Edits to a minibinder against a cyanobacterial ribonuclease P protein

The target is the ribonuclease P protein component from Cyanophyceae.

Target sequence: MGLARCQRLRGHRVFAALYQNHRHQRGQFFRLRYRPHPEGTGVQAAVVVSTKVSKKAVQRNRLKRQMRSVLRQLLPECTPGWQMVITAQPQALTGQYGDFLRELEQLLQRAGMIHGHPRRRDF

Starting binder sequence: QDTIELVRLDDGYSFATVERIVRRAARAGADVPIVFGGRTLTAEFSEVPPDDREEYADAVLDMFQDAAEEARRRGRPITVVIMIRYNGRRRRLQ

Computed backbone of the complex, before any changes:
């Protein structure tokens, strides 16, 4: 299912601000643009799949559903206070869910949004 | 000093037409309210550095597609009005 209402990025000025910002992380499948939430609360995200990735709406919508599912799993692990946009790159059409999960987690860690969950942590 | 271009598309419009208009506005750094189905989606390309405008246009078009598909699911005709506001200092194309 999709993201909760409070987790959805909204507002044209908020979107524009994320494209003015130079904070980004890039992997094989995704580009992450992000900024501190100006009000310091919650985590808000949007996913984007361009027609440049696929001209077929069915393919774009399937990929967006996968991206939202990965985010649903990872957002609870994020520290509060962030706004972000995750944009698919063309290579994402050939990726698998497990690859998406691993990469997006790495991007969020490099952005400083996921802390205190090292693999060496017991249990 | 601003120039305004108004485009009205009837129900049955092609998404490719909307994409072409939005990407043209992005290259020009124009601001674009898109009004459809009682909603407004606004792209402020003038606030985005030139190198980032294409990716921002991708997001605008993705949001438009989602909203337009939802409106069509409701079974109502969609009239799309796109108002392109060219900044006078930037209305000239490269």
């Amino acid at each position: 299912m999709g993201l909760a209402r409070c987790q959805r990025l909204r507002g044209h000025r908020v979107f524009a601000a994320l494209y003015q910002n130079h904070r980004h992380q890039r992997g094989q499948f995704f580009r992450l643009r992000y900024r501190p939430h100006p009000e310091g609360t919650g985590v808000q995200a949007a996913v984007v799949v361009s027609t440049k990735v696929s001209k077929k709406a069915v393919q774009r919508n399937r990929l967006k559903r996968q991206m939202r599912s990965v985010l649903r799993q990872l957002l609870p692990e994020c520290t509060p206070g962030w706004q972000m946009v995750i944009t698919a790159q063309p290579q994402a059409l050939t990726g698998q869910y497990g690859d998406f999960l691993r990469e997006l987690e790495q991007l969020l860690q490099r952005a400083g949004m996921i802390h205190g969950h090292p693999r060496r942590r017991d249990f | 000093q601003d120039t305004i271009e108004l485009v009205r598309l009837d129900d049955g419009y092609s998404f490719a037409t909307v994409e072409r208009i939005v990407r043209r506005a992005a290259r020009a750094g124009a601001d674009v309210p898109i009004v459809f189905g009682g909603r407004t989606l606004t792209a402020e390309f003038s606030e985005v550095p030139p190198d980032d405008r294409e990716e921002y246009a991708d997001a605008v078009l993705d949001m438009f597609q989602d909203a337009a598909e939802e409106a069509r699911r409701r079974g109502r005709p969609i009239t799309v009005v796109i108002m392109i506001r060219y900044n006078g200092r930037r209305r000239r194309l490269q």

All structures and effects described here come from computation rather than experiment.

The first mutant carries E54D and M63R, both in the binder's second helix, and is predicted to benefit binding. The shorter D54 keeps the salt bridge to target K52, and R63 lies against target F15 as methionine did. Binder D62 gains a hydrogen bond to the backbone of target V49, while binder R23 loses one to target T51. Neither edit can be credited alone, and both enter the working design.

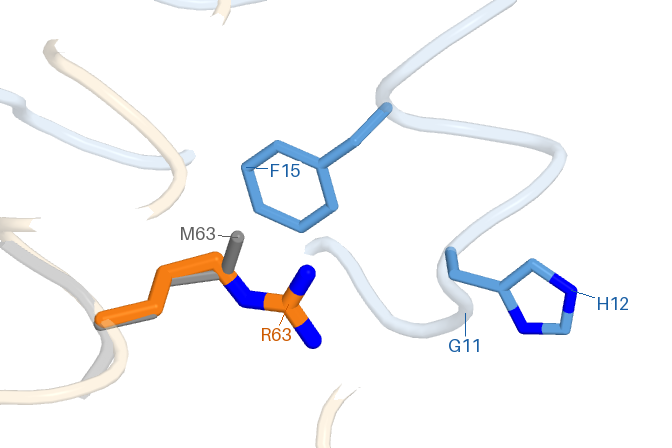
M63R near target G11, H12 and F15, with the old side chain in gray, the new one in orange and target residues in blue. In every panel, a dashed line is a polar contact in that particular model; the text counts only contacts that most of the models share.

The E19L, P49Q, D54Q and D62M mutant has sharply reduced predicted affinity and is discarded. L19, in the first helix, cannot hydrogen bond to target T51, and Q49, in a loop, loses proline's contact with target Q20. Q54 and M62 give up salt bridges to target K52 and K64, plausibly a costly loss on so basic a surface.

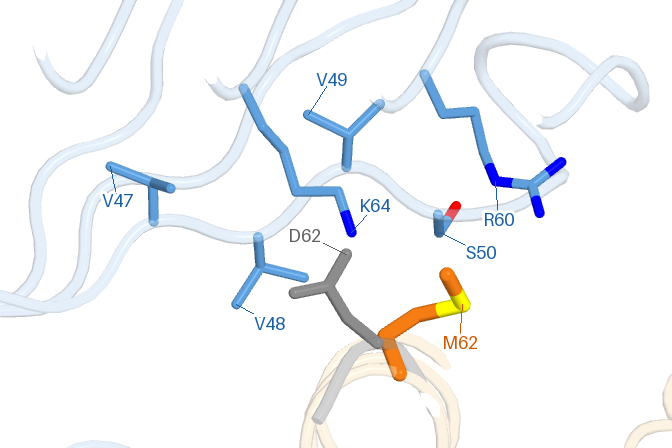
D62M near target V48, V49, R60 and K64.

Carrying E44G, E55F, Y56W and D58S, the binder forms a far weaker modelled interaction than the working design. No reliable pose emerges, so the new contacts are unknown. The edits remove acids that paired with target R13, R31, R33 and K52, and enlarge a tyrosine seated against target F15, A16 and Y19. Lost charge pairing and crowding may both contribute.

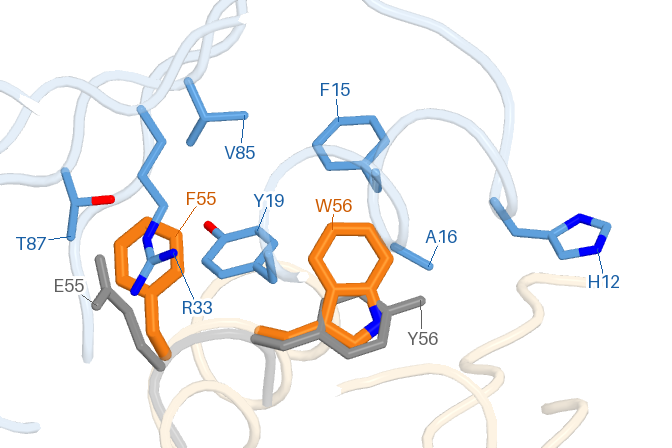
E55F and Y56W, laid onto the earlier design's pose, near target F15, A16, Y19 and R33.

For predicted binding, the combination of E44P, E55D, D62S and Q65E is inconsequential and is not kept. P44, in the third strand, still touches target H12 but loses the hydrogen bond to it and the salt bridge to target R13. In the second helix, D55 preserves the pairing with target R31 and R33, S62 hydrogen bonds to target V49 and K64, and E65 forms salt bridges to target R60 and K64. Gains and losses may cancel.

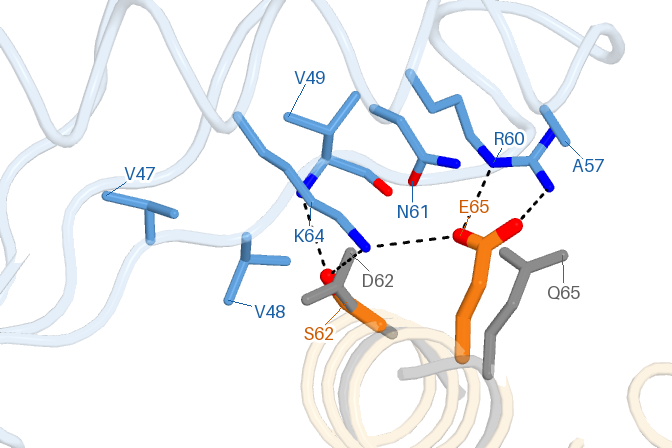
D62S and Q65E near target V48, V49, R60 and K64.

The T17R and E69D mutant is affinity-neutral in the model and is set aside. Position 17, in the first helix, makes no lasting target contact with either side chain, and position 69, in the second, only grazes target N61 with either acid.

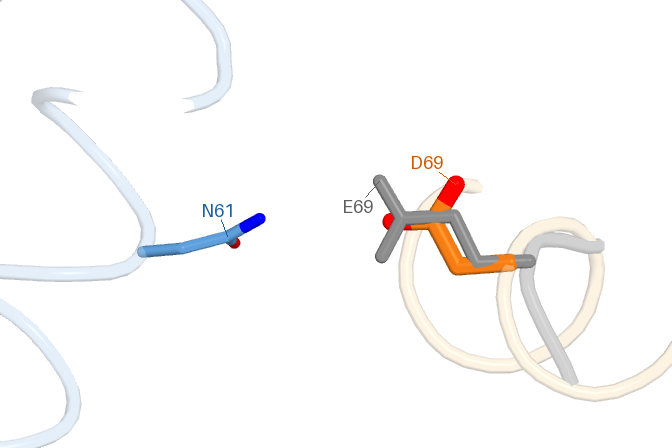
E69D near target N61.

With V48I and R63F, the binder is predicted to bind much more weakly than the working design. I48, in the loop before the second helix, touches target A16 and Y19 as valine did, but F63 loses arginine's contact with target F15, and binder E44 disengages from target H12. The new side chains may fit poorly enough to shift the binder.

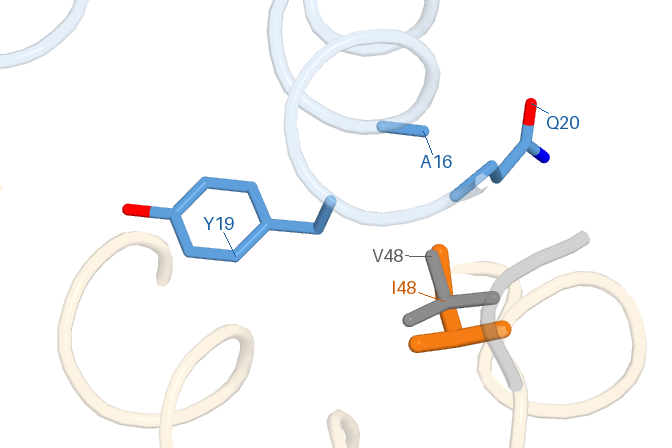
V48I near target A16, Y19 and Q20.

Together, T42I, E55D, D62S and Q65E are beneficial for predicted binding. I42, in the third strand, offers target H12 a more hydrophobic surface than threonine did. As before, D55 pairs with target R31 and R33, S62 hydrogen bonds to target V49 and K64, and E65 bridges target R60 and K64. These helix edits were neutral alongside E44P, so the difference presumably lies in adding I42, retaining E44, or both. All four edits join the working design.

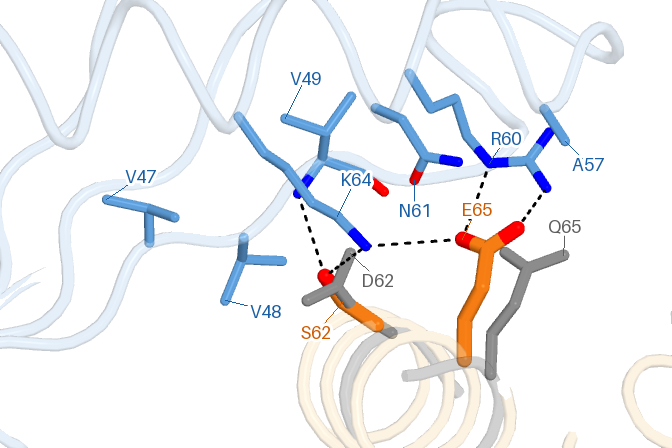
D62S and Q65E near target V48, V49, R60 and K64.

The D52Q and V60I mutant leaves computed affinity essentially unchanged and is not adopted. Early in the second helix, D52 only brushed target Y19, whereas Q52 rests on it and hydrogen bonds to target R33. The added contacts bring no evident gain. Position 60 stays off the target with either residue.

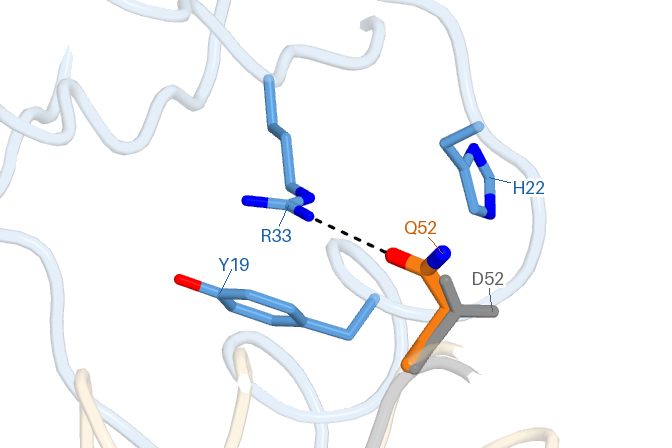
D52Q near target Y19, H22 and R33.

Carrying E19A, E44S, D52S and A59S, the binder matches the working design in predicted strength, and the edits are dropped. A19 leaves target T51, and S44 gives up the salt bridge to target R13, which binder E47 takes over. S52 hydrogen bonds to the backbone of target Y19, and S59 fits against target Y19 and V48 as alanine did. Neither replaced glutamate appears indispensable in this setting.

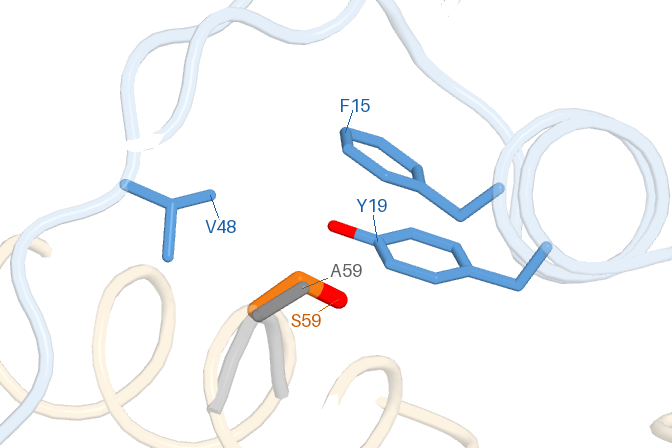
A59S near target F15, Y19 and V48.

For modelled binding, E19L, E44D, V48I and E65V are very harmful in combination. L19 scarcely reaches target T51, the shorter D44 loses target H12 and R13, and V65 cannot pair with target R60 and K64. I48 sits against target Y19 and Q20 instead of A16, and binder D54 loses its salt bridge to target K52. Both E19L and V48I also appeared in earlier large losses, which makes them suspects.

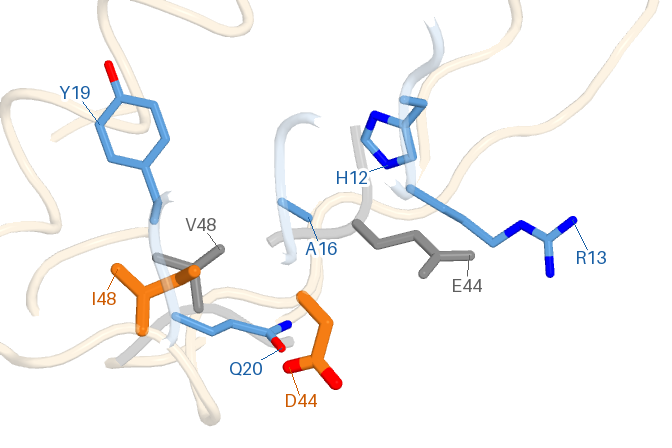
V48I and E44D near target H12, R13, A16, Y19 and Q20.

The E65Y and E69S mutant is predicted to be affinity-neutral and is not retained. Y65 trades the salt bridges to target R60 and K64 for contact with target A57, and S69 loses a marginal contact with target N61. The aromatic ring may make up for the missing charge.

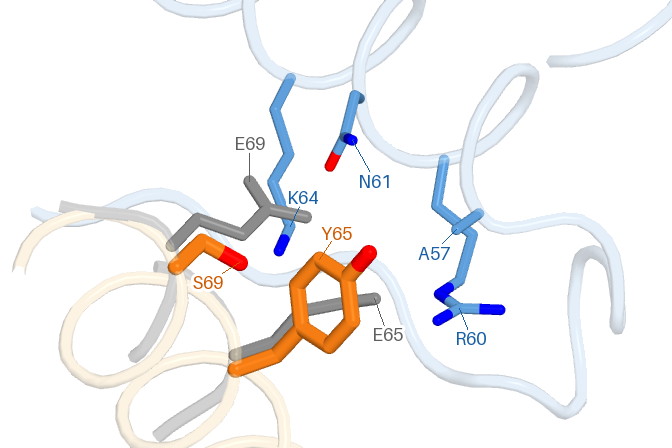
E65Y and E69S near target A57, R60, N61 and K64.

With E19K, R23H, Y56F and A59F, the computed interaction is far weaker than that of the working design. K19 still hydrogen bonds to target T51, H23 removes a positive charge near target K52, and F56 keeps tyrosine's partners. F59 extends beyond target Y19 and V48 to F15 and V85, while binder D58 loses its hydrogen bond to target S50. A large ring in alanine's place may wedge the helix away, though the added lysine could also be unwelcome on a basic target.

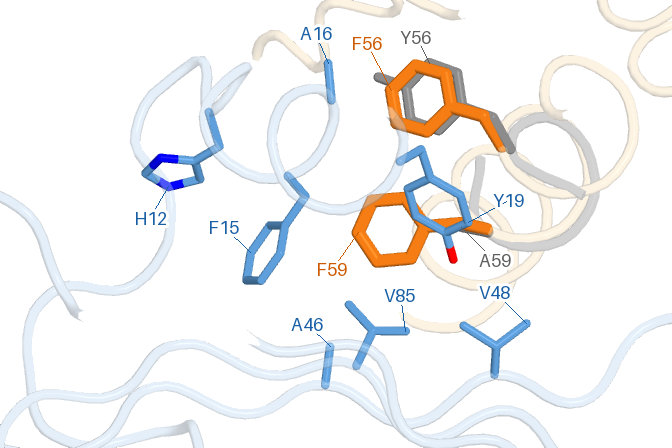
Y56F and A59F near target F15, A16, Y19, V48 and V85.

The combination of E19Q, D54V, Y56R and E65K is severely harmful to predicted binding. The complex cannot be modelled with confidence, so any explanation rests on the old contacts. Q19 neutralizes the partner of target T51, V54 removes the acid facing target K52, R56 puts a charge against the patch of target F15, A16 and Y19, and K65 reverses the charge facing target R60 and K64. Electrostatic repulsion is a likely contributor.

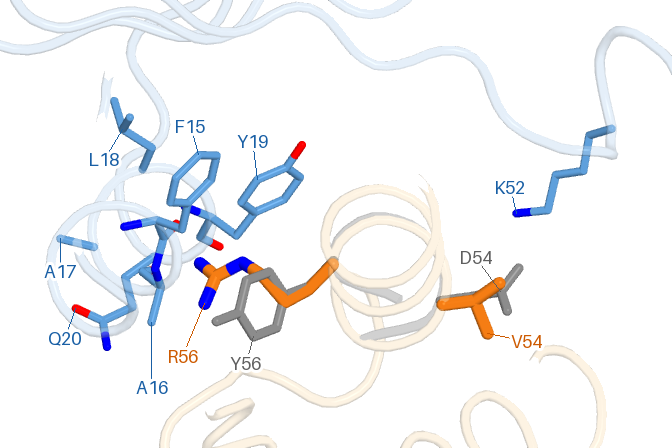
Y56R and D54V, laid onto the earlier design's pose, near target F15, A16, Y19 and K52.

The E65L and D66E mutant has lower predicted affinity. L65 gives up the salt bridges to target R60 and K64 and only skims target T51 and R60, without the firmer contact that tyrosine found. E66 still pairs with target K64 and R68 but no longer nestles against K64, and binder S62 loses contact with target V48. This part of the second helix may sit less snugly.

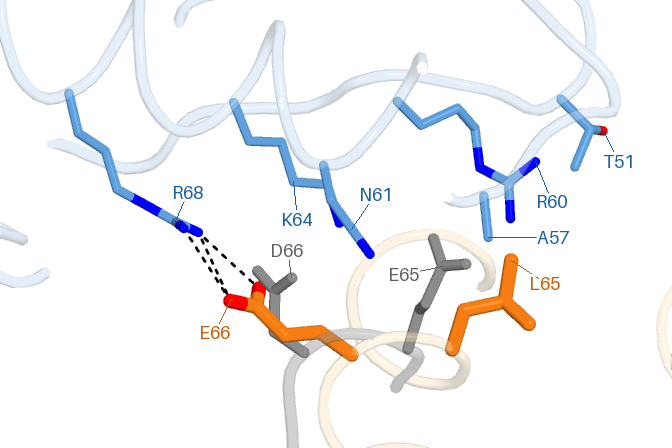
D66E and E65L near target T51, R60, K64 and R68.

Carrying I42H and E65D, the binder is expected to bind more weakly than the working design. H42 still lies against target H12, and D65 still bridges target R60 and K64, so the contacts do not explain the loss.

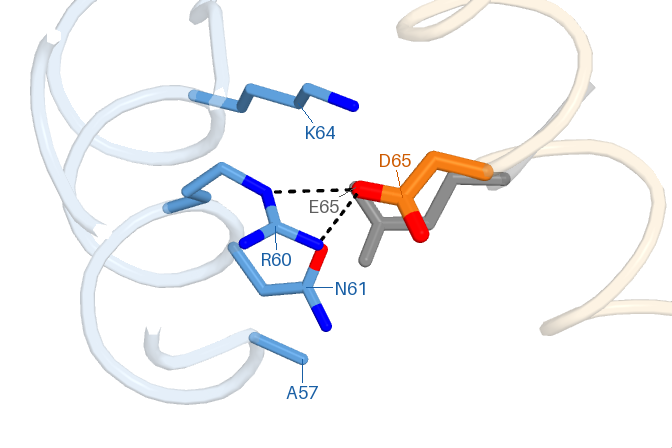
E65D near target A57, R60, N61 and K64.

For predicted binding, E19L with D54E is strongly detrimental. L19 touches target T51 without hydrogen bonding, and E54 restores the starting residue and keeps the salt bridge to target K52. Binder F15 loses contact with target T51, and binder D58 no longer rests on target K52. Every mutant with L19 has fallen sharply, whereas one with A19 did not, suggesting that leucine itself is a problem rather than the missing hydrogen bond. The longer E54 may share the blame.

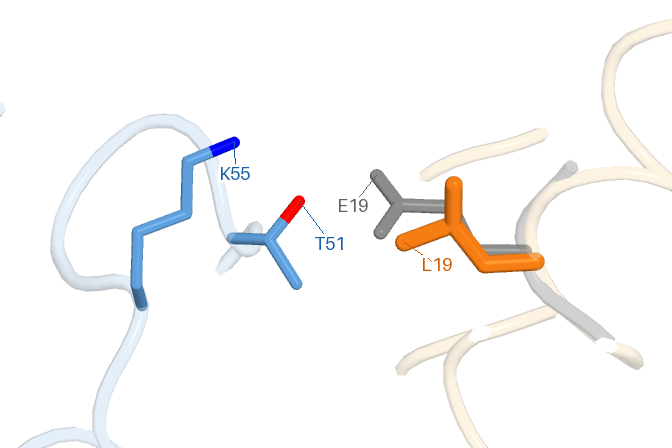
E19L near target T51 and K55.

The I42V and T79D mutant is neutral for computed affinity and is not taken up. V42 lies against target H12 as isoleucine did, so a smaller branched hydrocarbon seems sufficient. Position 79 is in a loop with no stable target contact before or after.

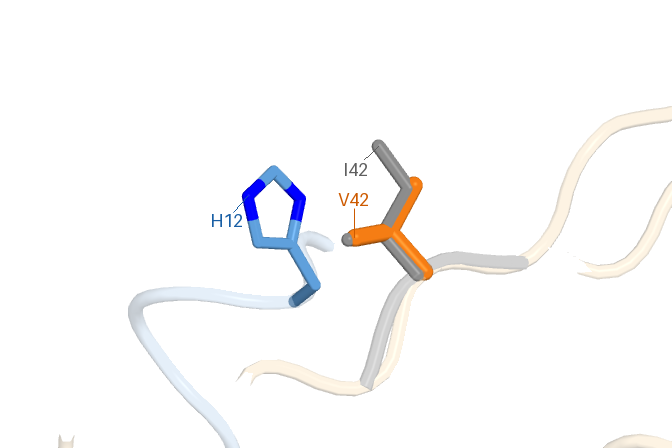
I42V near target H12.

With Y56S and R63I, the modelled interaction is weaker than that of the working design. S56 keeps contact with target Y19 but loses target F15 and A16, probably leaving this hydrophobic patch poorly covered. I63 still touches target F15, and binder R39 now lies near the like-charged target R10.

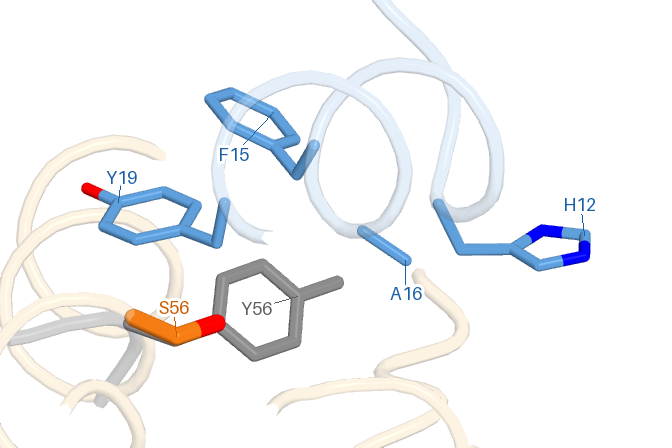
Y56S near target H12, F15, A16 and Y19.

The set D2I, E44L, R63Q and E65D is inconsequential for predicted binding and is not carried forward. Position 2, in a loop, stays clear of the target. L44 exchanges the salt bridge to target R13 for nonpolar contact with target H12, R13 and A16. Q63 still meets target F15, and D65 keeps its salt bridges. Tolerance of D65 here hints that the more polar H42 caused the earlier loss when the two were paired.

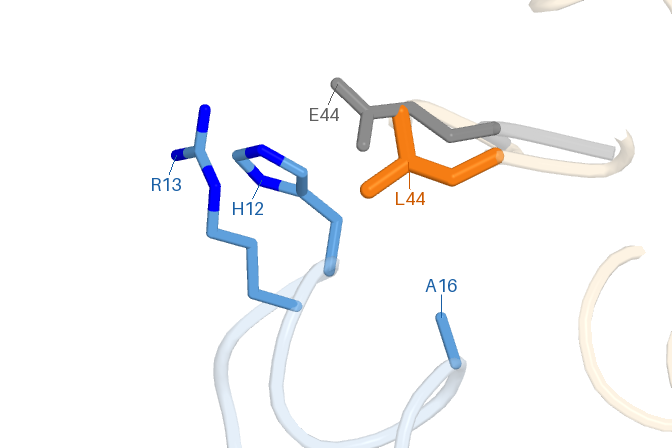
E44L near target H12, R13 and A16.

The best design overall is therefore the working design, which carries T42I, E54D, E55D, D62S, M63R and Q65E. Its interface is modelled with confidence, and it is predicted to bind better than the starting binder.

Final binder sequence: QDTIELVRLDDGYSFATVERIVRRAARAGADVPIVFGGRTLIAEFSEVPPDDRDDYADAVLSRFEDAAEEARRRGRPITVVIMIRYNGRRRRLQ

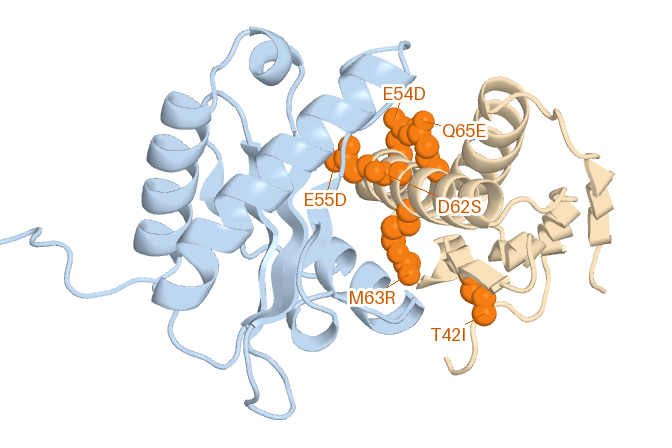
The final complex, with the target in pale blue, the binder in pale orange and side chains that differ from the start as orange spheres.

The predictions favor an acidic second helix around a closely fitted nonpolar center, although the grouped edits leave individual contributions uncertain. Binder D54 and D58 face target K52, D55 faces target R31 and R33, and E65 and D66 share target R60, K64 and R68. At the center, binder Y56 covers target F15, A16 and Y19, with a small residue at binder position 59 and valine at 48. Serine at binder position 62 supplies hydrogen bonds to target V49 and K64, arginine or glutamine at 63 rests on target F15, and isoleucine or valine at 42 suits target H12. Binder positions 44 and 52 are more permissive, and 65 also accepts tyrosine. The predictions argue against leucine at binder position 19, isoleucine at 48, a bulky ring at 59, replacing D54 or Y56, and trading several acids for neutral or basic residues at once.